Substitutions in a minibinder against a Bacillus virion protein

The target is the low copy number virion structural protein from Bacillus.

Target sequence: MGFSVNYMAGGRFDTPYFPTKTKPYVKGRRIGIYDAMHIDKTTLSFDTEIIAFSVAASNYSDSDHWSLFINDELIADEVYIKDVPEGFNFSVIKPIPAGAILRFEYHNRSAEQKTVWLNYQLLKD

Starting minibinder sequence: SLLRELKRIRKRLEDEINRISRRKAADDAELAEVPGDSKRARELRAEIQKLINILATLWAQYDETKAKIEAVENQ

Modelled complex:
């Protein structure tokens, strides 16, 4: 069990609570956004636990937003994208069974062509 | 049912938004290829502004429909 800096920090208390997996694994996606409403789905063939998620774009508009679903459970609801990469950490371990659908929805309200990069930060066996 | 009708409206709005967005993307692409002070560039900018205004209206209708669906689903 490693040291957790988040234990005493005023800003972040959300190390994964009761992790069962120890190996870091990042699943990255590079998405071309051509439609106003883009859906990206991915799955993994092995069990994981998600600890964080991040999004970056080739250009930013303060009207664009994204949502994240894991097996149809709404996890992030219409998070606006701005002029920096962004994301969030899970305060509670969320298991991702093999075959679960990681669904990212991007609403390109600016109607500008762009590329979006996703990173699912996971733990695996 | 009300929920089924709202979801049908949402789907129709999604399709229309994507259709208009694709038209705007085509106009943007053409605008990048013509001289900026040309008559064609002025025509494209006017059309693009029209499409922007249409998209704003459609997104507002989409947001309203989504809010109604959420209200019904939370009852």
């Amino acid at each position: 069990m490693g040291f957790s800096v988040n234990y005493m920090a005023g800003g972040r208390f959300d190390t994964p609570y009761f992790p069962t997996k120890t190996k870091p694994y990042v699943k990255g996606r590079r998405i071309g956004i051509y439609d106003a409403m883009h859906i990206d789905k991915t799955t993994l063939s092995f069990d994981t636990e998600i600890i964080a998620f991040s999004v970056a774009a080739s250009n930013y508009s303060d009207s664009d937003h994204w949502s994240l679903f894991i097996n149809d459970e709404l996890i992030a609801d219409e998070v606006y994208i701005k002029d920096v990469p962004e994301g969030f950490n899970f305060s509670v371990i969320k298991p991702i069974p093999a075959g679960a659908i990681l669904r990212f929805e991007y609403h390109n309200r600016s109607a500008e062509q762009k590329t979006v990069w996703l990173n699912y930060q996971l733990l695996k066996d | 049912s009300l929920l089924r009708e709202l979801k049908r409206i949402r789907k129709r709005l999604e399709d229309e938004i994507n259709r208009i967005s694709r038209r705007k993307a085509a106009d943007d692409a053409e605008l990048a290829e013509v001289p900026g002070d040309s008559k064609r560039a002025r025509e494209l900018r006017a059309e693009i502004q029209k499409l922007i205004n249409i998209l704003a209206t459609l997104w507002a209708q989409y947001d309203e429909t989504k809010a109604k669906i959420e209200a019904v689903e939370n009852q």

Nothing here has been measured in a laboratory: the structures and all effects on binding are computed predictions.

What happens when the starting binder takes the substitution Asn18Phe in its first helix? It comes out behind in the prediction. Asn18 lies against the target's Asp35 and hydrogen bonds to the backbone of target residues Ala36 and Met37. With phenylalanine, the binder cannot be placed on the target with any certainty, so there are no new contacts to interpret. A bulky ring with no polar group is probably a poor partner for this exposed backbone. The starting design remains the incumbent, the best design so far and the basis for the next trial.

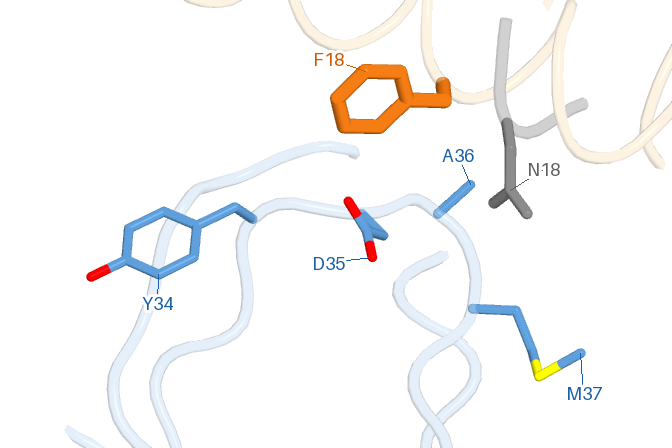
Asn18Phe is shown with the old side chain in gray, the new one in orange, and target residues Tyr34, Asp35, Ala36 and Met37 in blue. Throughout, dashed lines are the polar contacts of just the one model drawn; the text goes by what most predictions agree on, which may be fewer bonds.

How does Ala25Ile, further along the same helix, fare? It ranks far higher and becomes the incumbent. Alanine makes no lasting contact with the target, whereas isoleucine reaches a target loop and rests against Ala111, Glu112 and Gln113. The branched hydrocarbon likely fills space that a methyl group leaves empty. Even polar residues such as glutamate and glutamine have carbon atoms that a nonpolar neighbour can cover.

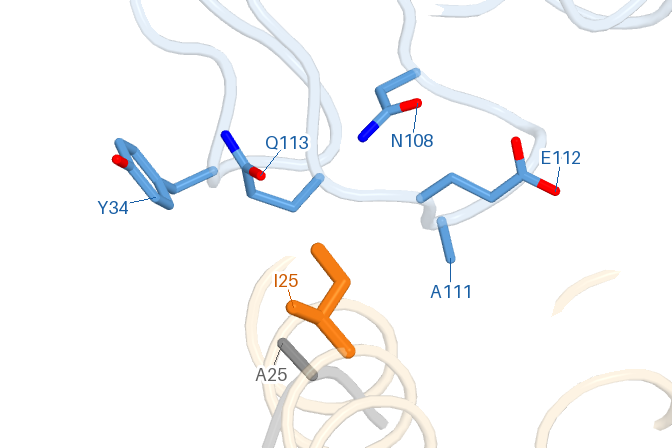
Ala25Ile is shown with target residues Tyr34, Asn108, Ala111, Glu112 and Gln113.

What does Ser21Leu do, one helical turn earlier? This variant underperforms in silico and is set aside. Ser21 touches the target's Ala36, and leucine extends that reach to Asp35, Asn108 and Ala111. Elsewhere, however, binder Asn18 loses its hydrogen bond to the backbone of target Met37, and binder Trp59 loses contact with target His107. The larger side chain may act as a wedge, gaining contacts of its own at the expense of the surrounding fit.

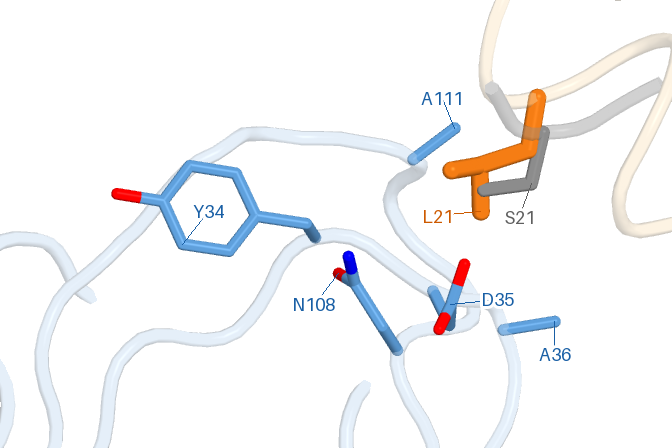
Ser21Leu appears among target residues Tyr34, Asp35, Ala36, Asn108 and Ala111.

And what of Ser21Ala at the same position? It comes out ahead in the prediction and joins Ile25 in the incumbent. Alanine keeps serine's contact with target Ala36 and adds Asp35, while binder Ile25 now also meets target Tyr34. Binder Arg22 trades its salt bridge with target Asp35 for simple contact. Taken with the leucine trial, this suggests a tight spot that suits a methyl group better than either a hydroxyl or a large hydrocarbon.

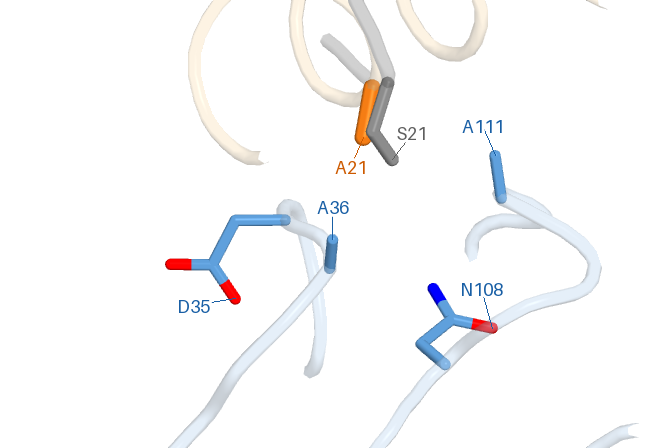
Ser21Ala is drawn beside target residues Asp35, Ala36, Asn108 and Ala111.

How does the binder respond to Arg22His next door? The substitution is predicted to be deleterious, so arginine stays. Arg22 lies against the target's Asp35, but histidine gives up that contact and only grazes target Tyr34. Being shorter and mostly uncharged at neutral pH, histidine is presumably less able to reach and complement the acidic side chain.

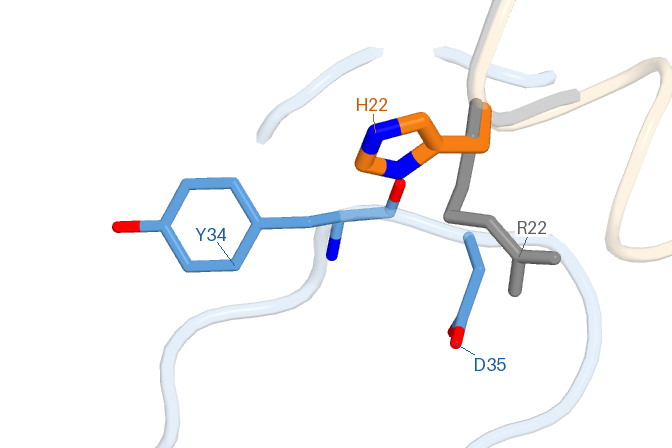
Arg22His is shown near the target's Tyr34 and Asp35.

Where does Lys24Tyr, also in the first helix, rank? It ranks far lower than the incumbent. Lys24 both touches the target's Ala111 and hydrogen bonds to its backbone. Tyrosine preserves the touch without the bond, and binder Ile25 loses contact with target Glu112. A flexible lysine can probably aim its amino group at the loop backbone in a way that a rigid ring cannot match with its hydroxyl.

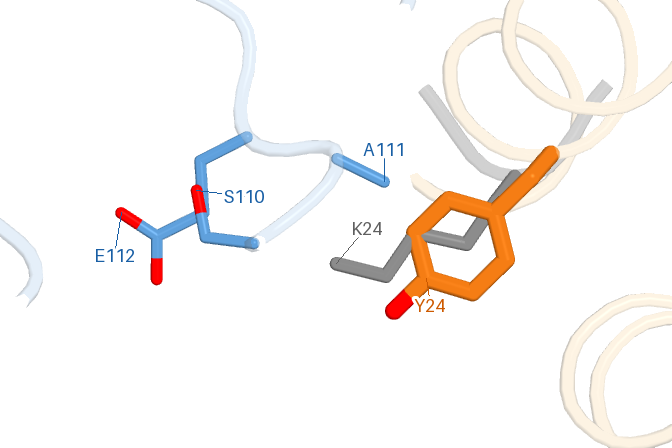
Lys24Tyr appears with target residues Ser110, Ala111 and Glu112.

What is the effect of Asn18Gln? It is predicted to be neutral, and the incumbent keeps asparagine. Glutamine retains the hydrogen bonds to the backbone of target Ala36 and Met37, and lies against those residues and Asp35. Binder Ile17 gains contact with target Met37 and binder Arg22 recovers its salt bridge, while binder Ala21 parts from target Asp35. The amide seems able to do the same job from a slightly longer side chain.

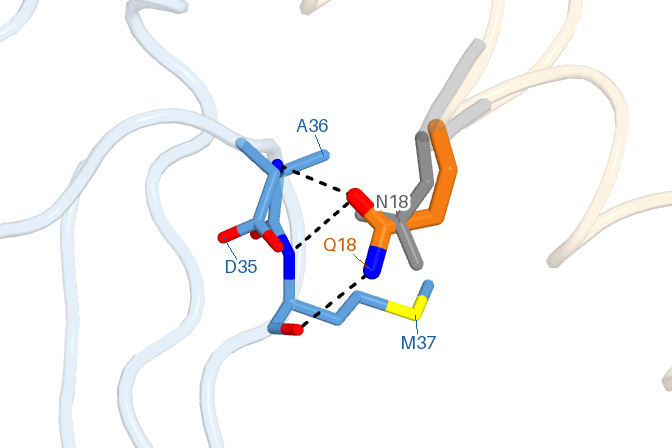
Asn18Gln is drawn with the target's Asp35, Ala36 and Met37.

What follows from Tyr62Val in the binder's second helix? The design comes out behind in the prediction, and tyrosine is retained. Its ring rests on Met37 and His107, both in strands of the target, while valine makes no consistent contact. Binder Trp59 also loses target His107, and binder Lys66 ends up near the similarly charged target Arg109. This patch appears to need the reach and broad face that an aromatic side chain supplies.

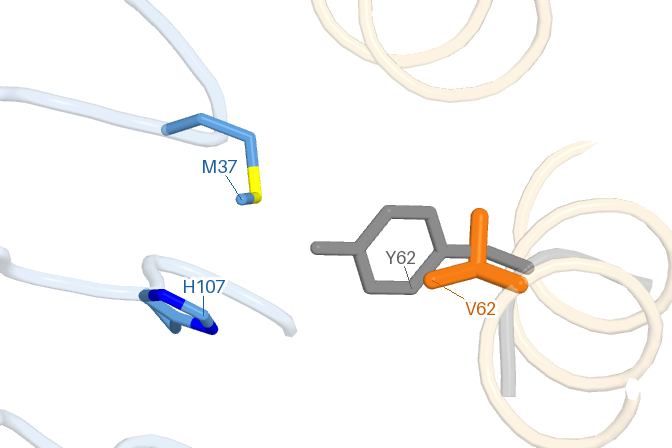
Tyr62Val is shown beside target residues Met37 and His107.

How does Ile52Lys, earlier in the second helix, compare? It ranks about level with the incumbent and is not carried forward. Neither isoleucine nor lysine holds any regular contact with the target here, which probably explains why exchanging a hydrocarbon for a charge matters so little.

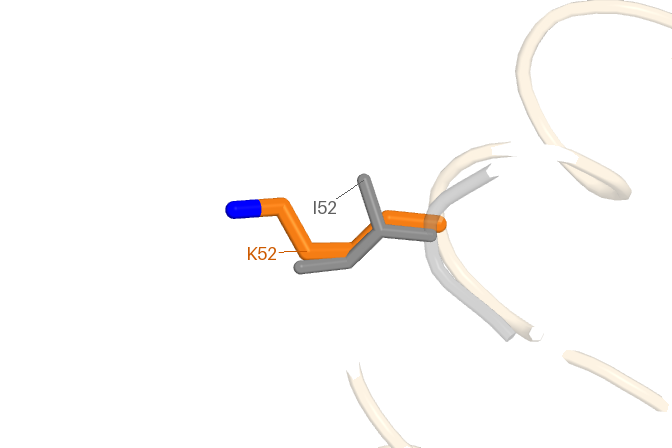
Ile52Lys is shown with no target residue close enough to be drawn.

What about Asp27Leu, back in the first helix? The prediction is essentially unchanged, so aspartate stays. Neither the old side chain nor the new one engages the target in a sustained way. Added hydrophobic surface apparently earns nothing when it has no partner to cover.

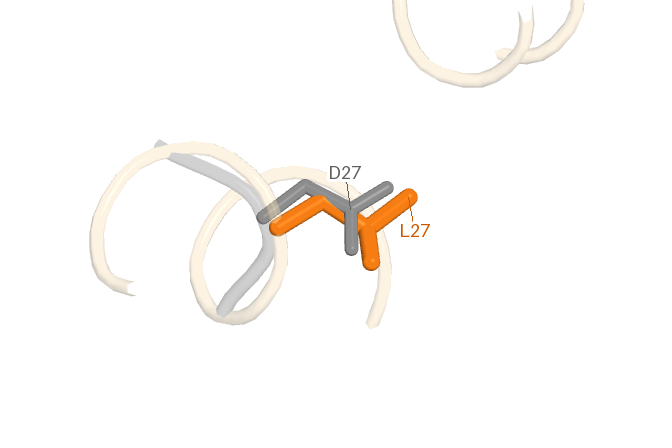
Asp27Leu appears without target residues, as none lies near enough to draw.

How does the binder do with Ile25His? It underperforms in silico by a wide margin. Ile25 fits against the target's Tyr34, Ala111, Glu112 and Gln113. Histidine keeps Tyr34 and Gln113 and adds a hydrogen bond to the Tyr34 backbone, but lets go of Ala111 and Glu112. Binder Ala21 and Arg22 also stop nestling against target Asp35, although Arg22 regains its salt bridge and binder Trp59 meets target Ala36. The gains seem insufficient to replace a close nonpolar fit, and isoleucine stays.

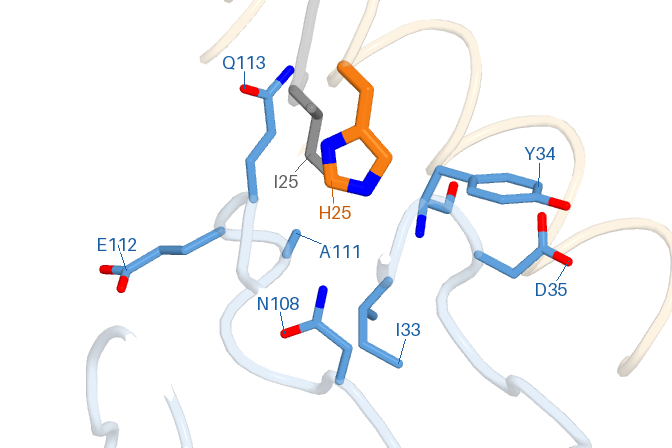
Ile25His is drawn among target residues including Tyr34, Ala111, Glu112 and Gln113.

What does Ile25Ser do in the same place? It too ranks far lower than the incumbent. Where isoleucine spans the gap between the target's Tyr34 and its Ala111 to Gln113 loop, serine merely brushes Gln113. The contacts of binder Ala21, Arg22 and Trp59 shift just as they do with histidine. Alanine, histidine and serine all trail isoleucine, suggesting that this site calls for bulk and hydrocarbon character together.

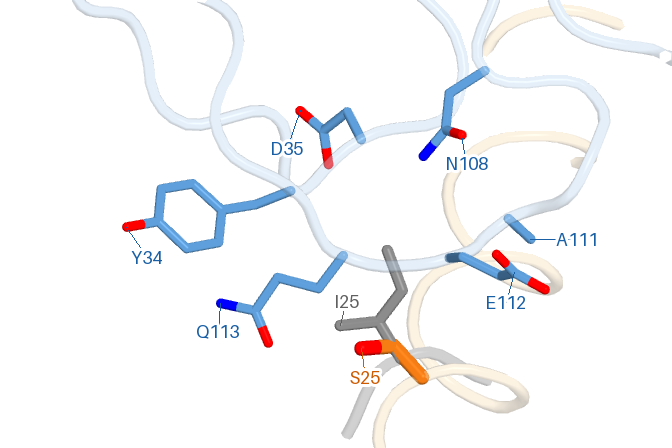
Ile25Ser is shown with target residues including Tyr34, Ala111, Glu112 and Gln113.

Where does Asn18Arg leave the design? It comes out roughly even in the prediction, and Asn18 remains. Arginine keeps the hydrogen bond to the backbone of target Met37 and loses the one to Ala36, while lying against Met37 and Asp35 and forming a salt bridge with the latter. Binder Arg22 also pairs with that aspartate, and binder Lys24 bonds to the backbone of target Ser110. Against this, binder Ala21, Ile25 and Tyr62 lose contact with target Asp35, Gln113 and His107, respectively. The added polar interactions and the looser fit may cancel out.

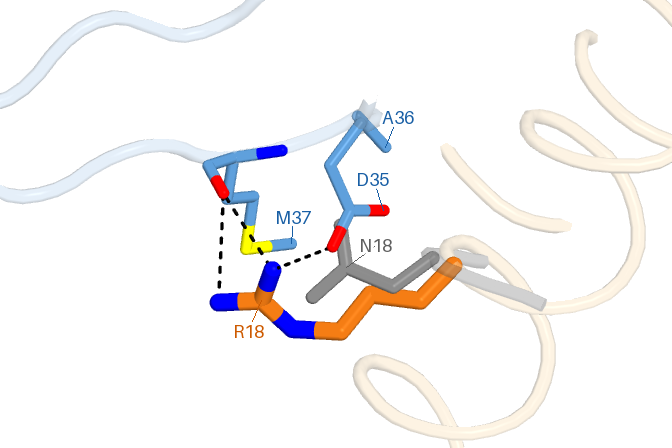
Asn18Arg appears beside target residues Asp35, Ala36 and Met37.

What comes of Asp28Tyr, late in the first helix? It is predicted to be deleterious and is dropped. Asp28 only skims the target's Ala111, and tyrosine finds no stable contact despite its size. Meanwhile binder Lys24 loses both its contact and its hydrogen bond with Ala111, bonding to the backbone of target Ser110 instead. The cost may therefore be indirect, arising from the displacement of a useful neighbour.

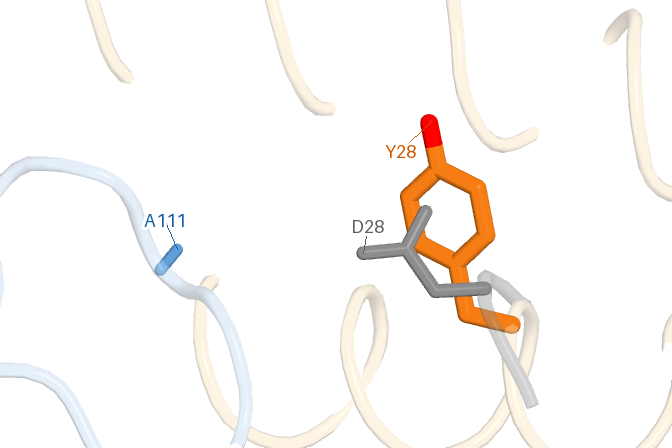
Asp28Tyr is drawn with the target's Ala111.

How does Ile17Leu, an exchange of isomers in the first helix, perform? It outperforms the incumbent in silico and is carried forward with Ala21 and Ile25. Both side chains make only glancing contact with the target's Ala36 and Met37, so their own contacts do not explain the result. Elsewhere, binder Arg22 regains its salt bridge with target Asp35, and binder Trp59 gains contact with target Ala36. Leucine generally suits a helix better than isoleucine does, and might help seat these other residues.

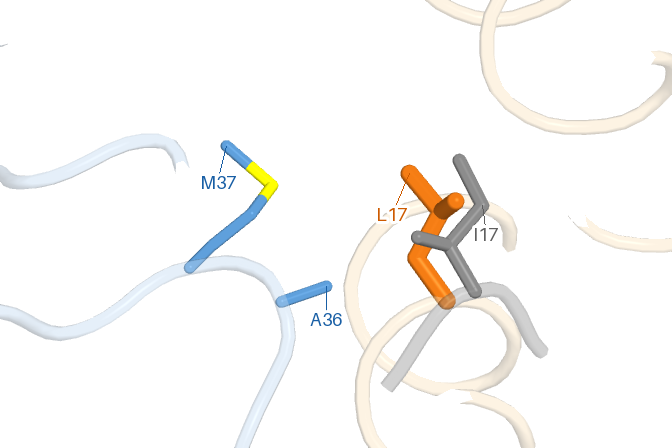
Ile17Leu is shown near target residues Ala36 and Met37.

What happens with Asn18Met on this incumbent? The variant ranks lower, so asparagine is kept. Methionine still touches the target's Asp35, but the hydrogen bonds to the backbone of Ala36 and Met37 disappear, and binder Ala21 loses its contact with Asp35. Glutamine and arginine, which are tolerated here, can donate a side-chain hydrogen bond, whereas methionine and phenylalanine cannot. That pattern points to bonding with the target backbone as the main job of this position.

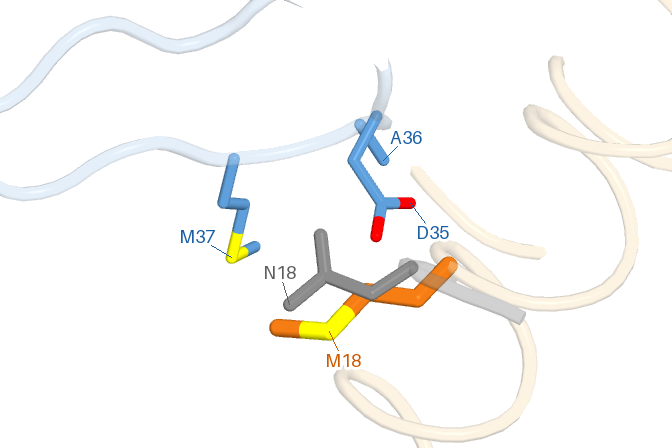
Asn18Met appears with the target's Asp35, Ala36 and Met37.

The best design of the series carries Ile17Leu, Ser21Ala and Ala25Ile. It ranks far higher than the starting design, and its interface is predicted with confidence.

Its sequence is: SLLRELKRIRKRLEDELNRIARRKIADDAELAEVPGDSKRARELRAEIQKLINILATLWAQYDETKAKIEAVENQ

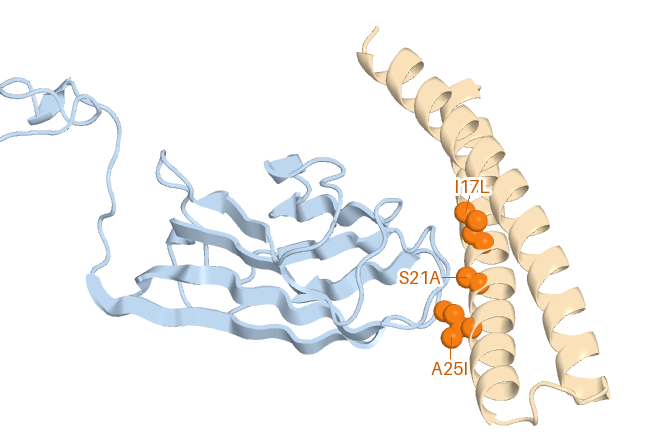
The whole final complex is shown with the target in pale blue, the binder in pale orange, and the side chains that differ from the start as orange spheres.

Against this target, the predictions favor a first helix that fits closely to the target's Tyr34 to Met37 stretch and its Ala111 to Gln113 loop. On the binder, that means a bulky aliphatic residue such as isoleucine at 25, a small alanine at 21, and leucine over isoleucine at 17. They also favor hydrogen bond donors facing the target backbone: asparagine at 18, with glutamine or arginine about as good, and lysine at 24. Arginine at 22 complements target Asp35.

On the second helix, the favored design covers the target's Met37 and His107 with aromatic Trp59 and Tyr62, while binder Asp63 and Lys66 form salt bridges with target Arg109 and Glu78, respectively. Binder Glu14 meets Met37 from the first helix. Of this group only Tyr62 is varied, so the other roles rest on modelled contacts alone.

The predictions disfavor a side chain that cannot donate a hydrogen bond at binder position 18, bulk at 21, histidine at 22, tyrosine at 24 or 28, a small or polar residue at 25, and a short side chain at 62. Positions 27 and 52, away from the target, appear indifferent to the substitutions tried.